# Shaping a minibinder against a methionine sulfoxide reductase

Let's begin with a cysteine. It sits in a loop of our target, peptide-methionine (S)-S-oxide reductase, close to a tryptophan and several tyrosines, and it belongs to the active site with which this enzyme repairs oxidized methionine. Our binder is a helical protein of 74 residues that reaches from this cysteine across to a neighboring group of target helices.

Here is the target, which may be one domain of the full protein: MNILNKATLGGGCFWCIEAVYRRIQGVSEVYSGYSGGALKSTANYKDVCKGNTGHAEVVQVLFDQNKVDYKDLLYIFFASHDPTTLNRQGNDEGEQYRSIIFYHSEQQKAIVNEVIKELQKEYKNPIVTQVVEFKEFYKAEDYHQGYYDINPNEGYCRAVISPKIKKIIQKYQTQLKPEYQ

And here is the starting binder: SLENLSPAARRRALGEPDPFREGFLAFQETVEDELAEYRRAVAELGPELSPDDPALATSKEAREWVQRQLEEQQ

Folding the sequences together gives this model.
Amino acid sequence: MNILNKATLGGGCFWCIEAVYRRIQGVSEVYSGYSGGALKSTANYKDVCKGNTGHAEVVQVLFDQNKVDYKDLLYIFFASHDPTTLNRQGNDEGEQYRSIIFYHSEQQKAIVNEVIKELQKEYKNPIVTQVVEFKEFYKAEDYHQGYYDINPNEGYCRAVISPKIKKIIQKYQTQLKPEYQ
Amino acid sequence: SLENLSPAARRRALGEPDPFREGFLAFQETVEDELAEYRRAVAELGPELSPDDPALATSKEAREWVQRQLEEQQ
């Protein structure tokens, strides 16, 4: 049951992506973490930020498919970051910031490929999002969880995350949780 | 058959409104480079932020600053 209702997505700094998904109606939990590297021992912020572990910063999203489905979450994913920059998101350069989707089933893989094919025409450059089988999710350190909502006035949050959140509010108003409208 | 589809998939099969897709398309109309958006955000906040604040440069610098604060509290 829970496996069918999980999405694991990387698209830049996980503080930002976490904040986006925490606002979406039908999303029950969002955890920031690491996936894609070979070693559990390097799945921590200090090692991952070196850009050589194979891990990406990701969120794992638990959702109620009767309220929001996987394809809905993919439209939000592509709306919330630039999927055309290899190993980079804005000012954040490194493999840990790459656009990547870890699929949990062959059905999810097929949906991802369908969405990428549909949306490519909306981008000047090729979508470079990696589409990889999910293996492991390593939850990030406690201070990373919910960071934006706890610290909305810190510089990075105000300058980078808040503008993105404002756009999501404007474009998805009726799909947001009431407490975030 | 439609009975085996999630509510969202059923809406799509029936040609009903797809607000998540529509939101994506509306967002694409206003898409700008993240760097350009960052510069505009800093300009709007200017007097309230130090231009030399390292937490504004990258998420990596912001997290390194936070980590140093936590270590100094120990």
């Amino acid at each position: 049951m829970n496996i069918l209702n999980k999405a694991t997505l990387g698209g830049g700094c996980f503080w930002c992506i976490e904040a986006v998904y925490r606002r979406i109606q039908g999303v029950s939990e969002v955890y920031s973490g690491y996936s894609g590297g070979a070693l559990k021992s390097t799945a921590n912020y200090k090692d991952v930020c070196k850009g050589n572990t194979g891990h990406a910063e990701v969120v794992q999203v638990l959702f109620d498919q009767n309220k929001v489905d996987y394809k809905d979450l993919l439209y939000i994913f592509f709306a919330s970051h630039d999927p055309t920059t290899l190993n980079r998101q804005g000012n954040d350069e490194g493999e840990q910031y790459r656009s990547i989707i870890f699929y949990h089933s062959e059905q999810q893989k097929a949906i991802v490929n369908e969405v990428i094919k549909e949306l490519q025409k909306e981008y000047k450059n090729p979508i470079v999002t990696q589409v990889v089988e999910f293996k492991e999710f390593y939850k990030a350190e406690d201070y990373h969880q919910g960071y934006y909502d706890i610290n909305p006035n810190e510089g990075y949050c105000r300058a980078v995350i808040s503008p993105k959140i404002k756009k999501i509010i404007q474009k998805y108003q009726t799909q947001l949780k009431p407490e975030y409208q | 058959s439609l009975e085996n589809l999630s509510p969202a998939a059923r809406r799509r099969a029936l040609g009903e409104p797809d607000p998540f897709r529509e939101g994506f398309l509306a967002f694409q109309e206003t898409v700008e480079d993240e760097l350009a958006e960052y510069r505009r955000a800093v300009a709007e906040l200017g007097p309230e932020l130090s231009p030399d604040d390292p937490a504004l440069a990258t998420s990596k610098e912001a997290r390194e600053w936070v980590q140093r604060q936590l270590e100094e509290q120990q």

Every structure and outcome we discuss is a model's prediction, plausible but untested by experiment. In each round we edit the running best and compare the result with it.

## The first two helices

Round 1 makes the edit P19V in the binder's second helix, and computed binding holds level. Proline rests against the target's Q175, and valine does the same. Nearby, binder P7 gains contacts while A8 and R12 let go of target D69. Either small nonpolar side chain seems adequate here, and we keep the starting design.

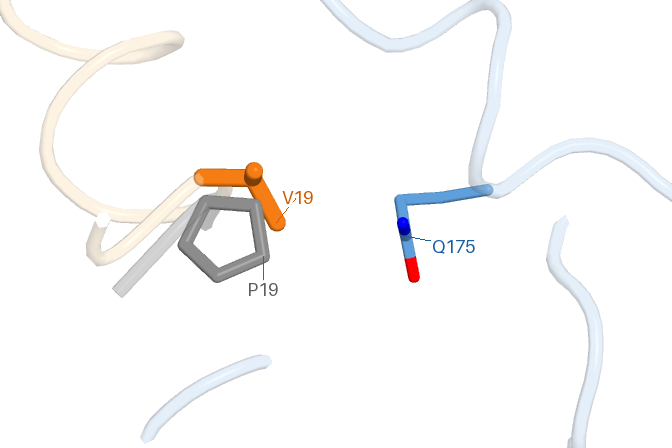
The P19V edit beside target Q175, with the old side chain in gray, the new one in orange and target residues in blue. These views use one predicted model apiece and draw its polar contacts as dashes; the description keeps to bonds found in a majority of the models.

In round 2, R12A in the first helix performs about the same in silico. The arginine forms salt bridges with target D69 and D72, but it also lies against the positive K71. Alanine has no stable contact at all. Why so little effect? Binder R11 picks up a salt bridge to D72, and losing the repulsion from K71 may help offset the rest. R12 stays.

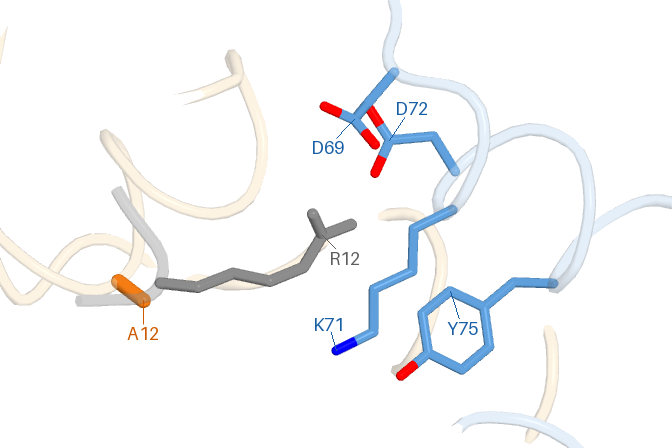
The R12A edit with target D69, K71, D72 and Y75.

Round 3 combines F20L and R21E in the second helix, and computed binding drops sharply. The model cannot place this binder with confidence, so we have only the old contacts to go on. F20 nestles among target residues including V68, Y75, I76 and Y172, while R21 lies on Y75 and pairs with E118. Leucine probably fills less of that hydrophobic pocket, and glutamate would face a like charge. Either could be responsible, and we keep neither.

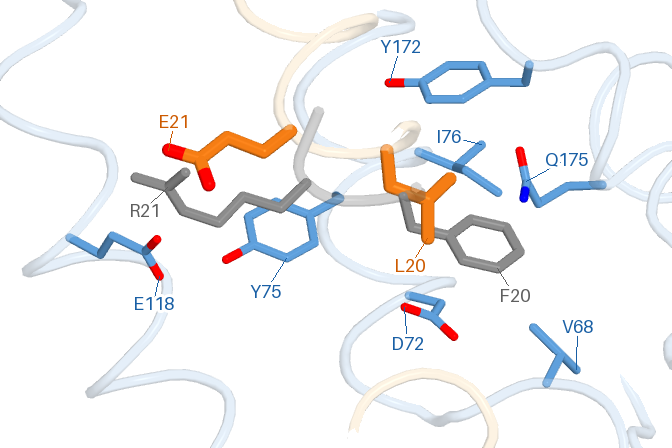
The F20L and R21E edits with target V68, D72, Y75, I76, E118, Y172 and Q175.

## The aromatic patch near the cysteine

For round 4 we move to the fourth helix with R63V and V66L, and the pair outperforms the running best in silico. R63 lies among the target's F14, W15, Y45 and H144 and forms a salt bridge with its E57. Valine gives up E57 and F14, keeps the other rings and adds Y143. At binder position 66, leucine touches Y143 and Y147, just as valine does.

Nonpolar side chains plausibly suit this aromatic surface better than a partly buried charge, even one with a partner. We cannot divide the credit between the edits, and both go forward.

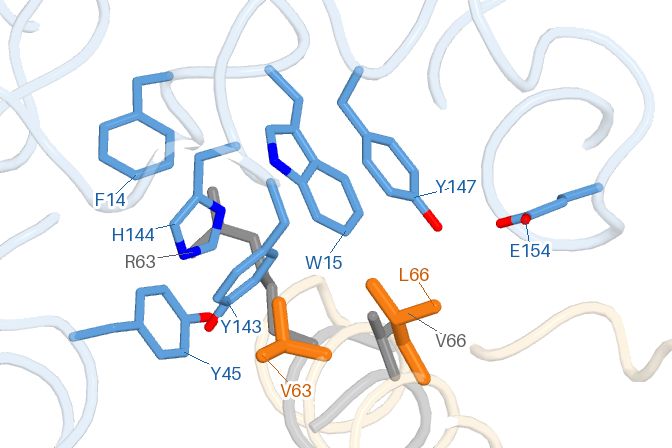
The R63V and V66L edits with target F14, W15, Y45, Y143, H144 and Y147.

## The helical pocket and the connecting loops

Round 5 brings F20L together with A55M, and the design underperforms badly in silico. Again the model finds no reliable placement. F20 is the ring that reaches target Y75, I76 and Y172, whereas A55, in the loop before the fourth helix, only grazes G155, Y156 and A159. F20L is shared with round 3, which makes it a suspect, though methionine could also crowd the loop. Both edits are dropped.

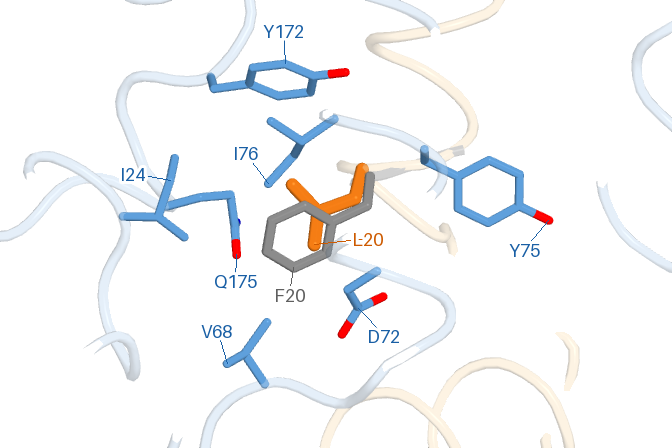
The F20L edit with target V68, D72, Y75, I76, Y172 and Q175.

With F24V and A55Y in round 6, computed binding falls steeply. The binder's F24 lies a helical turn beyond F20, against target F78, A79, L119, E122 and Y123. Valine is probably too short to span that surface, and tyrosine puts a large ring where alanine hardly meets the target. With no trustworthy complex to inspect, both remain guesses, and the running best stands.

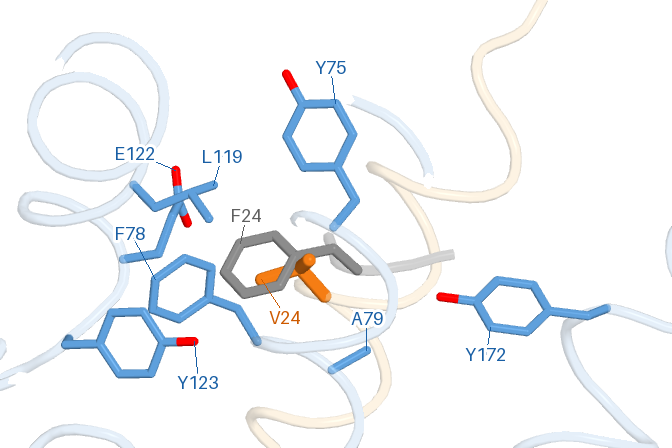
The F24V edit with target F78, A79, L119, E122, Y123 and Y172.

Round 7 is a single edit in the third helix, L35I, and computed binding goes up. Leucine touches G90 and N91 in a target loop, and isoleucine touches only G90. Meanwhile, binder V31 settles onto G90 and E34 onto Q89. Perhaps branching closer to the backbone lets the helix sit more comfortably against this loop, though the contacts alone don't settle it. I35 joins the running best.

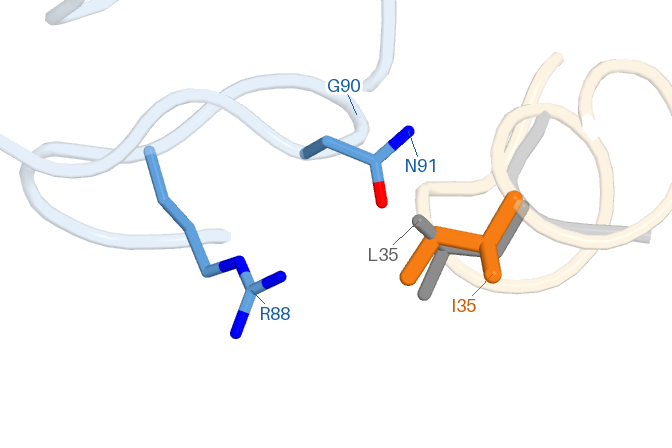
The L35I edit with target R88, G90 and N91.

Round 8 pairs F27A with S59P and underperforms by a wide margin in silico. F27, in the loop after the second helix, lies against target K167 and K171, whose long hydrocarbon stems can cushion a ring. Alanine scarcely reaches the target, and the neighboring binder residues Q28 and E29 lose contacts too.

S59, in the fourth helix, sits against the target's cysteine C13 and hydrogen bonds to D92 and Y97. Proline stays close to them and gains a backbone bond to target Y45, but with neither a hydroxyl nor a backbone NH it loses serine's bonds. Either loss could matter, and we discard both edits.

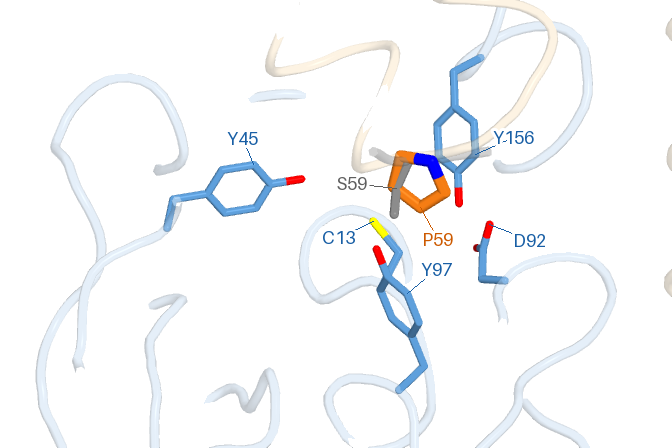
The S59P edit with target C13, Y45, D92, Y97 and Y156.

In round 9, F24Y leaves computed binding essentially unchanged. Tyrosine keeps phenylalanine's contacts, touches target Y75 as well and adds a hydrogen bond to Y123. That bond may simply repay the cost of taking a hydroxyl out of water. Set beside round 6, this suggests that the ring is what counts. We stay with F24.

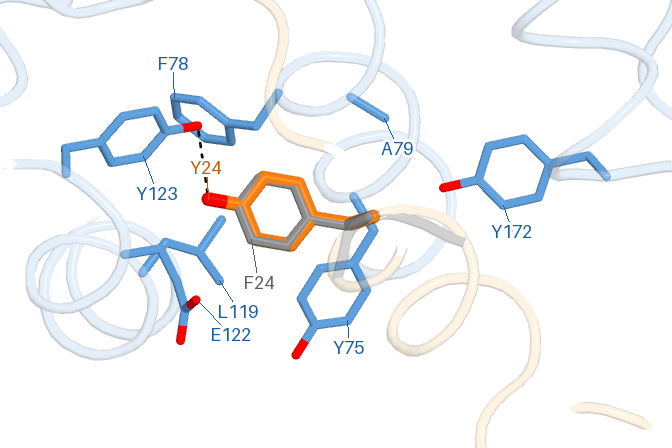
The F24Y edit with target Y75, F78, A79, L119, E122, Y123 and Y172.

Round 10 tries R12N and F27S, and computed binding goes down a long way. Asparagine loses the arginine's salt bridge to target D69. Serine, like alanine before it, leaves the contact with K167 and K171 almost empty, and binder Q28 and E29 again lose partners. Since removing R12 made little difference in round 2, the small side chain at position 27 is the likelier cause. Neither edit is kept.

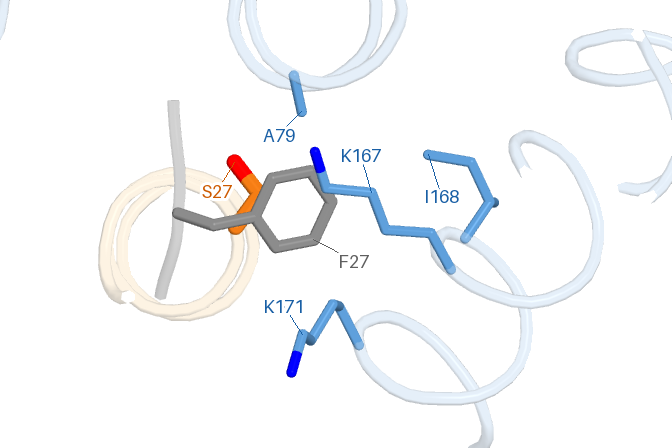
The F27S edit with target A79, K167, I168 and K171.

Round 11 introduces F27H and L56P, which together outperform the running best in silico. Histidine trades phenylalanine's packing on the two lysines for a backbone hydrogen bond to target K171. This time binder Q28 and E29 keep their partners, so a ring at position 27 may help hold the loop in shape.

In the later loop, L56 only brushes target Y156 and V160, whereas proline sits against Y156. Proline often stacks well on aromatic rings, and it may also stiffen the loop. We can't say which edit does the work, and both are carried forward.

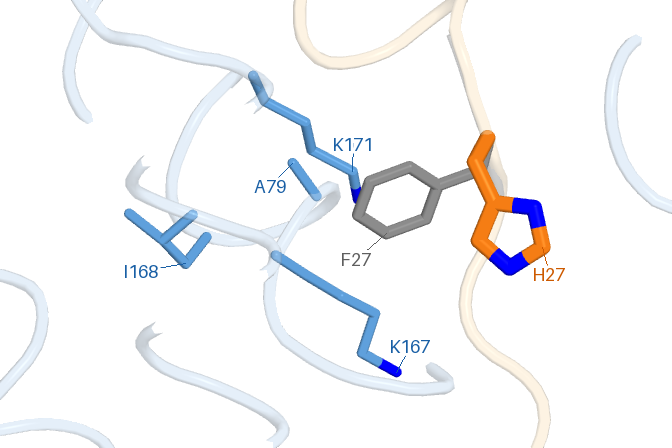
The F27H edit with target A79, K167, I168 and K171.

## Small side chains along the interface

A8N and A57S, the edits of round 12, bring no real change in computed binding. In the first helix, alanine's backbone bond to target D69 gives way to a hydrogen bond from asparagine to D72, and binder P7 loses contacts as R12 gains some. In the loop, serine touches target N91 just as alanine does. These look like even trades, so the running best stays put.

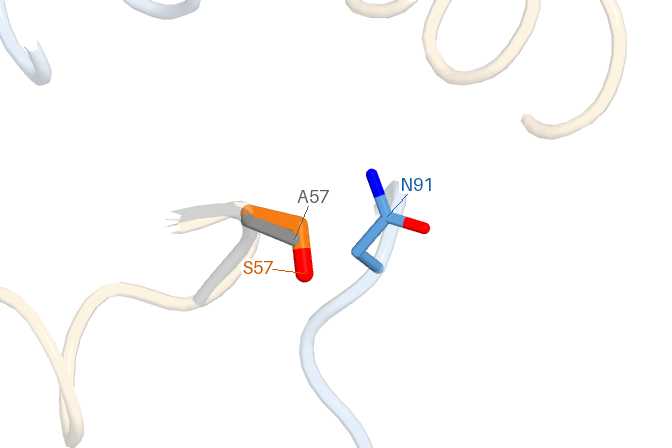
The A57S edit with target N91.

Round 13, with G23D and L49M, underperforms in silico. G23, in the second helix, barely meets target K171 and Y172. Aspartate reaches both, making a salt bridge with the lysine and a hydrogen bond with the tyrosine. In the loop, L49 has only a glancing contact with target G155, and methionine has nothing steady.

The new bonds don't explain the decline. A side chain at position 23 might nudge the helix out of place, and P7 does lose contacts, but L49M could also contribute. We keep neither.

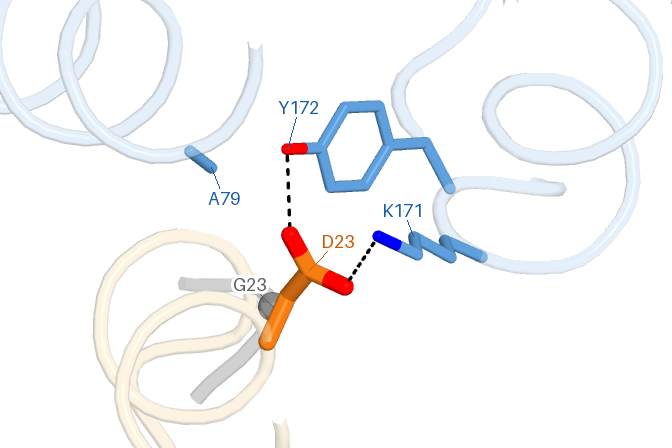
The G23D edit with target A79, K171 and Y172.

Round 14 tests A62S alone, in the fourth helix, and computed binding goes down. Alanine tucks against target W15 and Y156. Serine keeps both and adds a hydrogen bond to E154, while binder D53 loses its bond to the backbone of G155. A hydroxyl beside these rings probably costs more in lost hydration than its new bond returns. A62 remains.

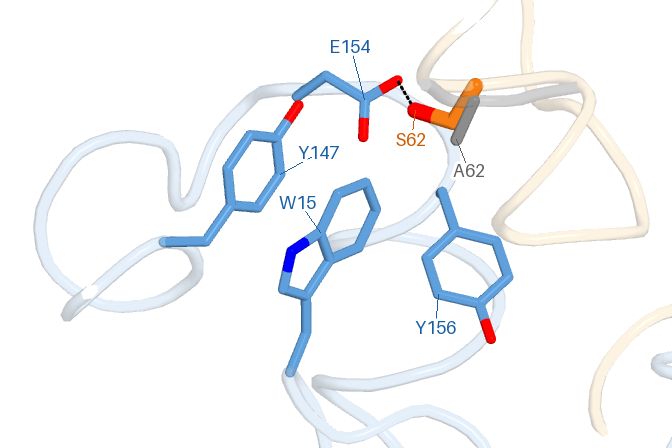
The A62S edit with target W15, Y147, E154 and Y156.

In round 15, F20L and A55G underperform the running best in silico. Here we can see the leucine in place: it retains target D72, I76, Y172 and Q175, but loses V68, Y75 and the backbone bond to Y172. Glycine loosens alanine's contact with G155 and may make the loop more flexible. F20L has now accompanied a decline with three different partners, which points to an underfilled pocket without isolating the edit. Both are set aside.

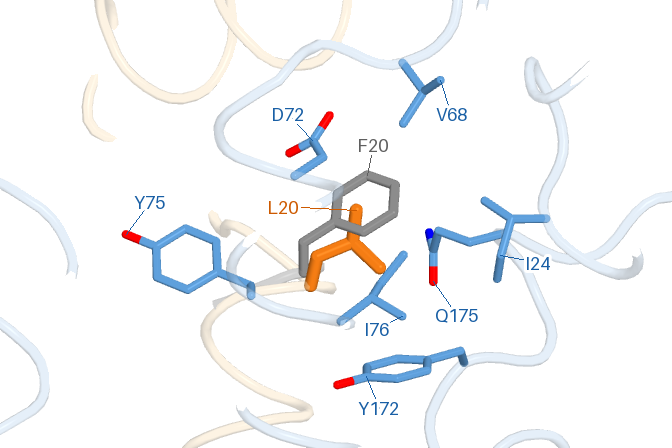
The F20L edit with target V68, D72, Y75, I76, Y172 and Q175.

Round 16 makes G23R and A41S, and computed binding declines. Arginine reaches target K171 and Y172, which glycine only skims, and hydrogen bonds to the lysine's backbone. In the third helix, serine touches the nonpolar A159 as alanine does. Both charges at position 23 have now come with a decline and with lost P7 contacts, so bulk may be the issue more than charge. The added hydroxyl at position 41 is another candidate, and neither edit is adopted.

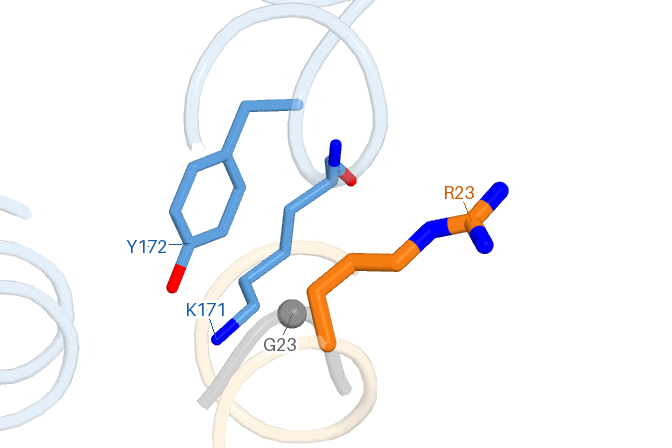
The G23R edit with target K171 and Y172.

## The whole interface

The overall best is the design from round 11, carrying F27H, L35I, L56P, R63V and V66L. It far outperforms the starting design in silico, and the model is confident about its interface.

Its sequence is: SLENLSPAARRRALGEPDPFREGFLAHQETVEDEIAEYRRAVAELGPELSPDDPAPATSKEAVEWLQRQLEEQQ

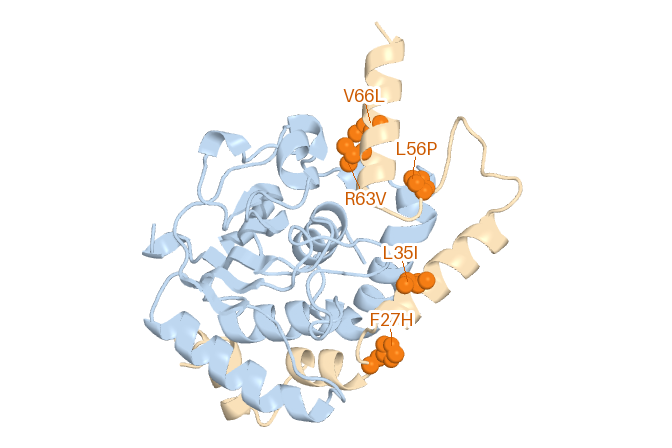
The final complex, with the target in pale blue, the binder in pale orange and the side chains that differ from the start as orange spheres.

So what does this target want? In the helical pocket lined by its Y75, I76, F78 and Y172, the predictions favor aromatic rings at binder positions 20 and 24, with tyrosine doing as well as phenylalanine at 24. Next to these, they favor a ring at 27, near target K171, and the best design retains R21 opposite E118.

Across the middle, they favor isoleucine at binder position 35 against target G90, and proline at 56, tested only alongside H27, against Y156. Around target W15, Y143 and Y147, they favor nonpolar side chains: the binder's A62, V63 and L66. Its S59 supplies hydrogen bonds to D92 and Y97 beside the cysteine. Binder positions 8, 12, 19 and 57 appear more forgiving.

The predictions argue against a hydroxyl at binder position 62 and, on the less direct evidence of paired edits, against shrinking the rings at 20, 24 and 27 or putting a charged side chain at 23. They also caution against choosing an edit just for an extra hydrogen bond or salt bridge, since several designs gain one with no rise in computed binding.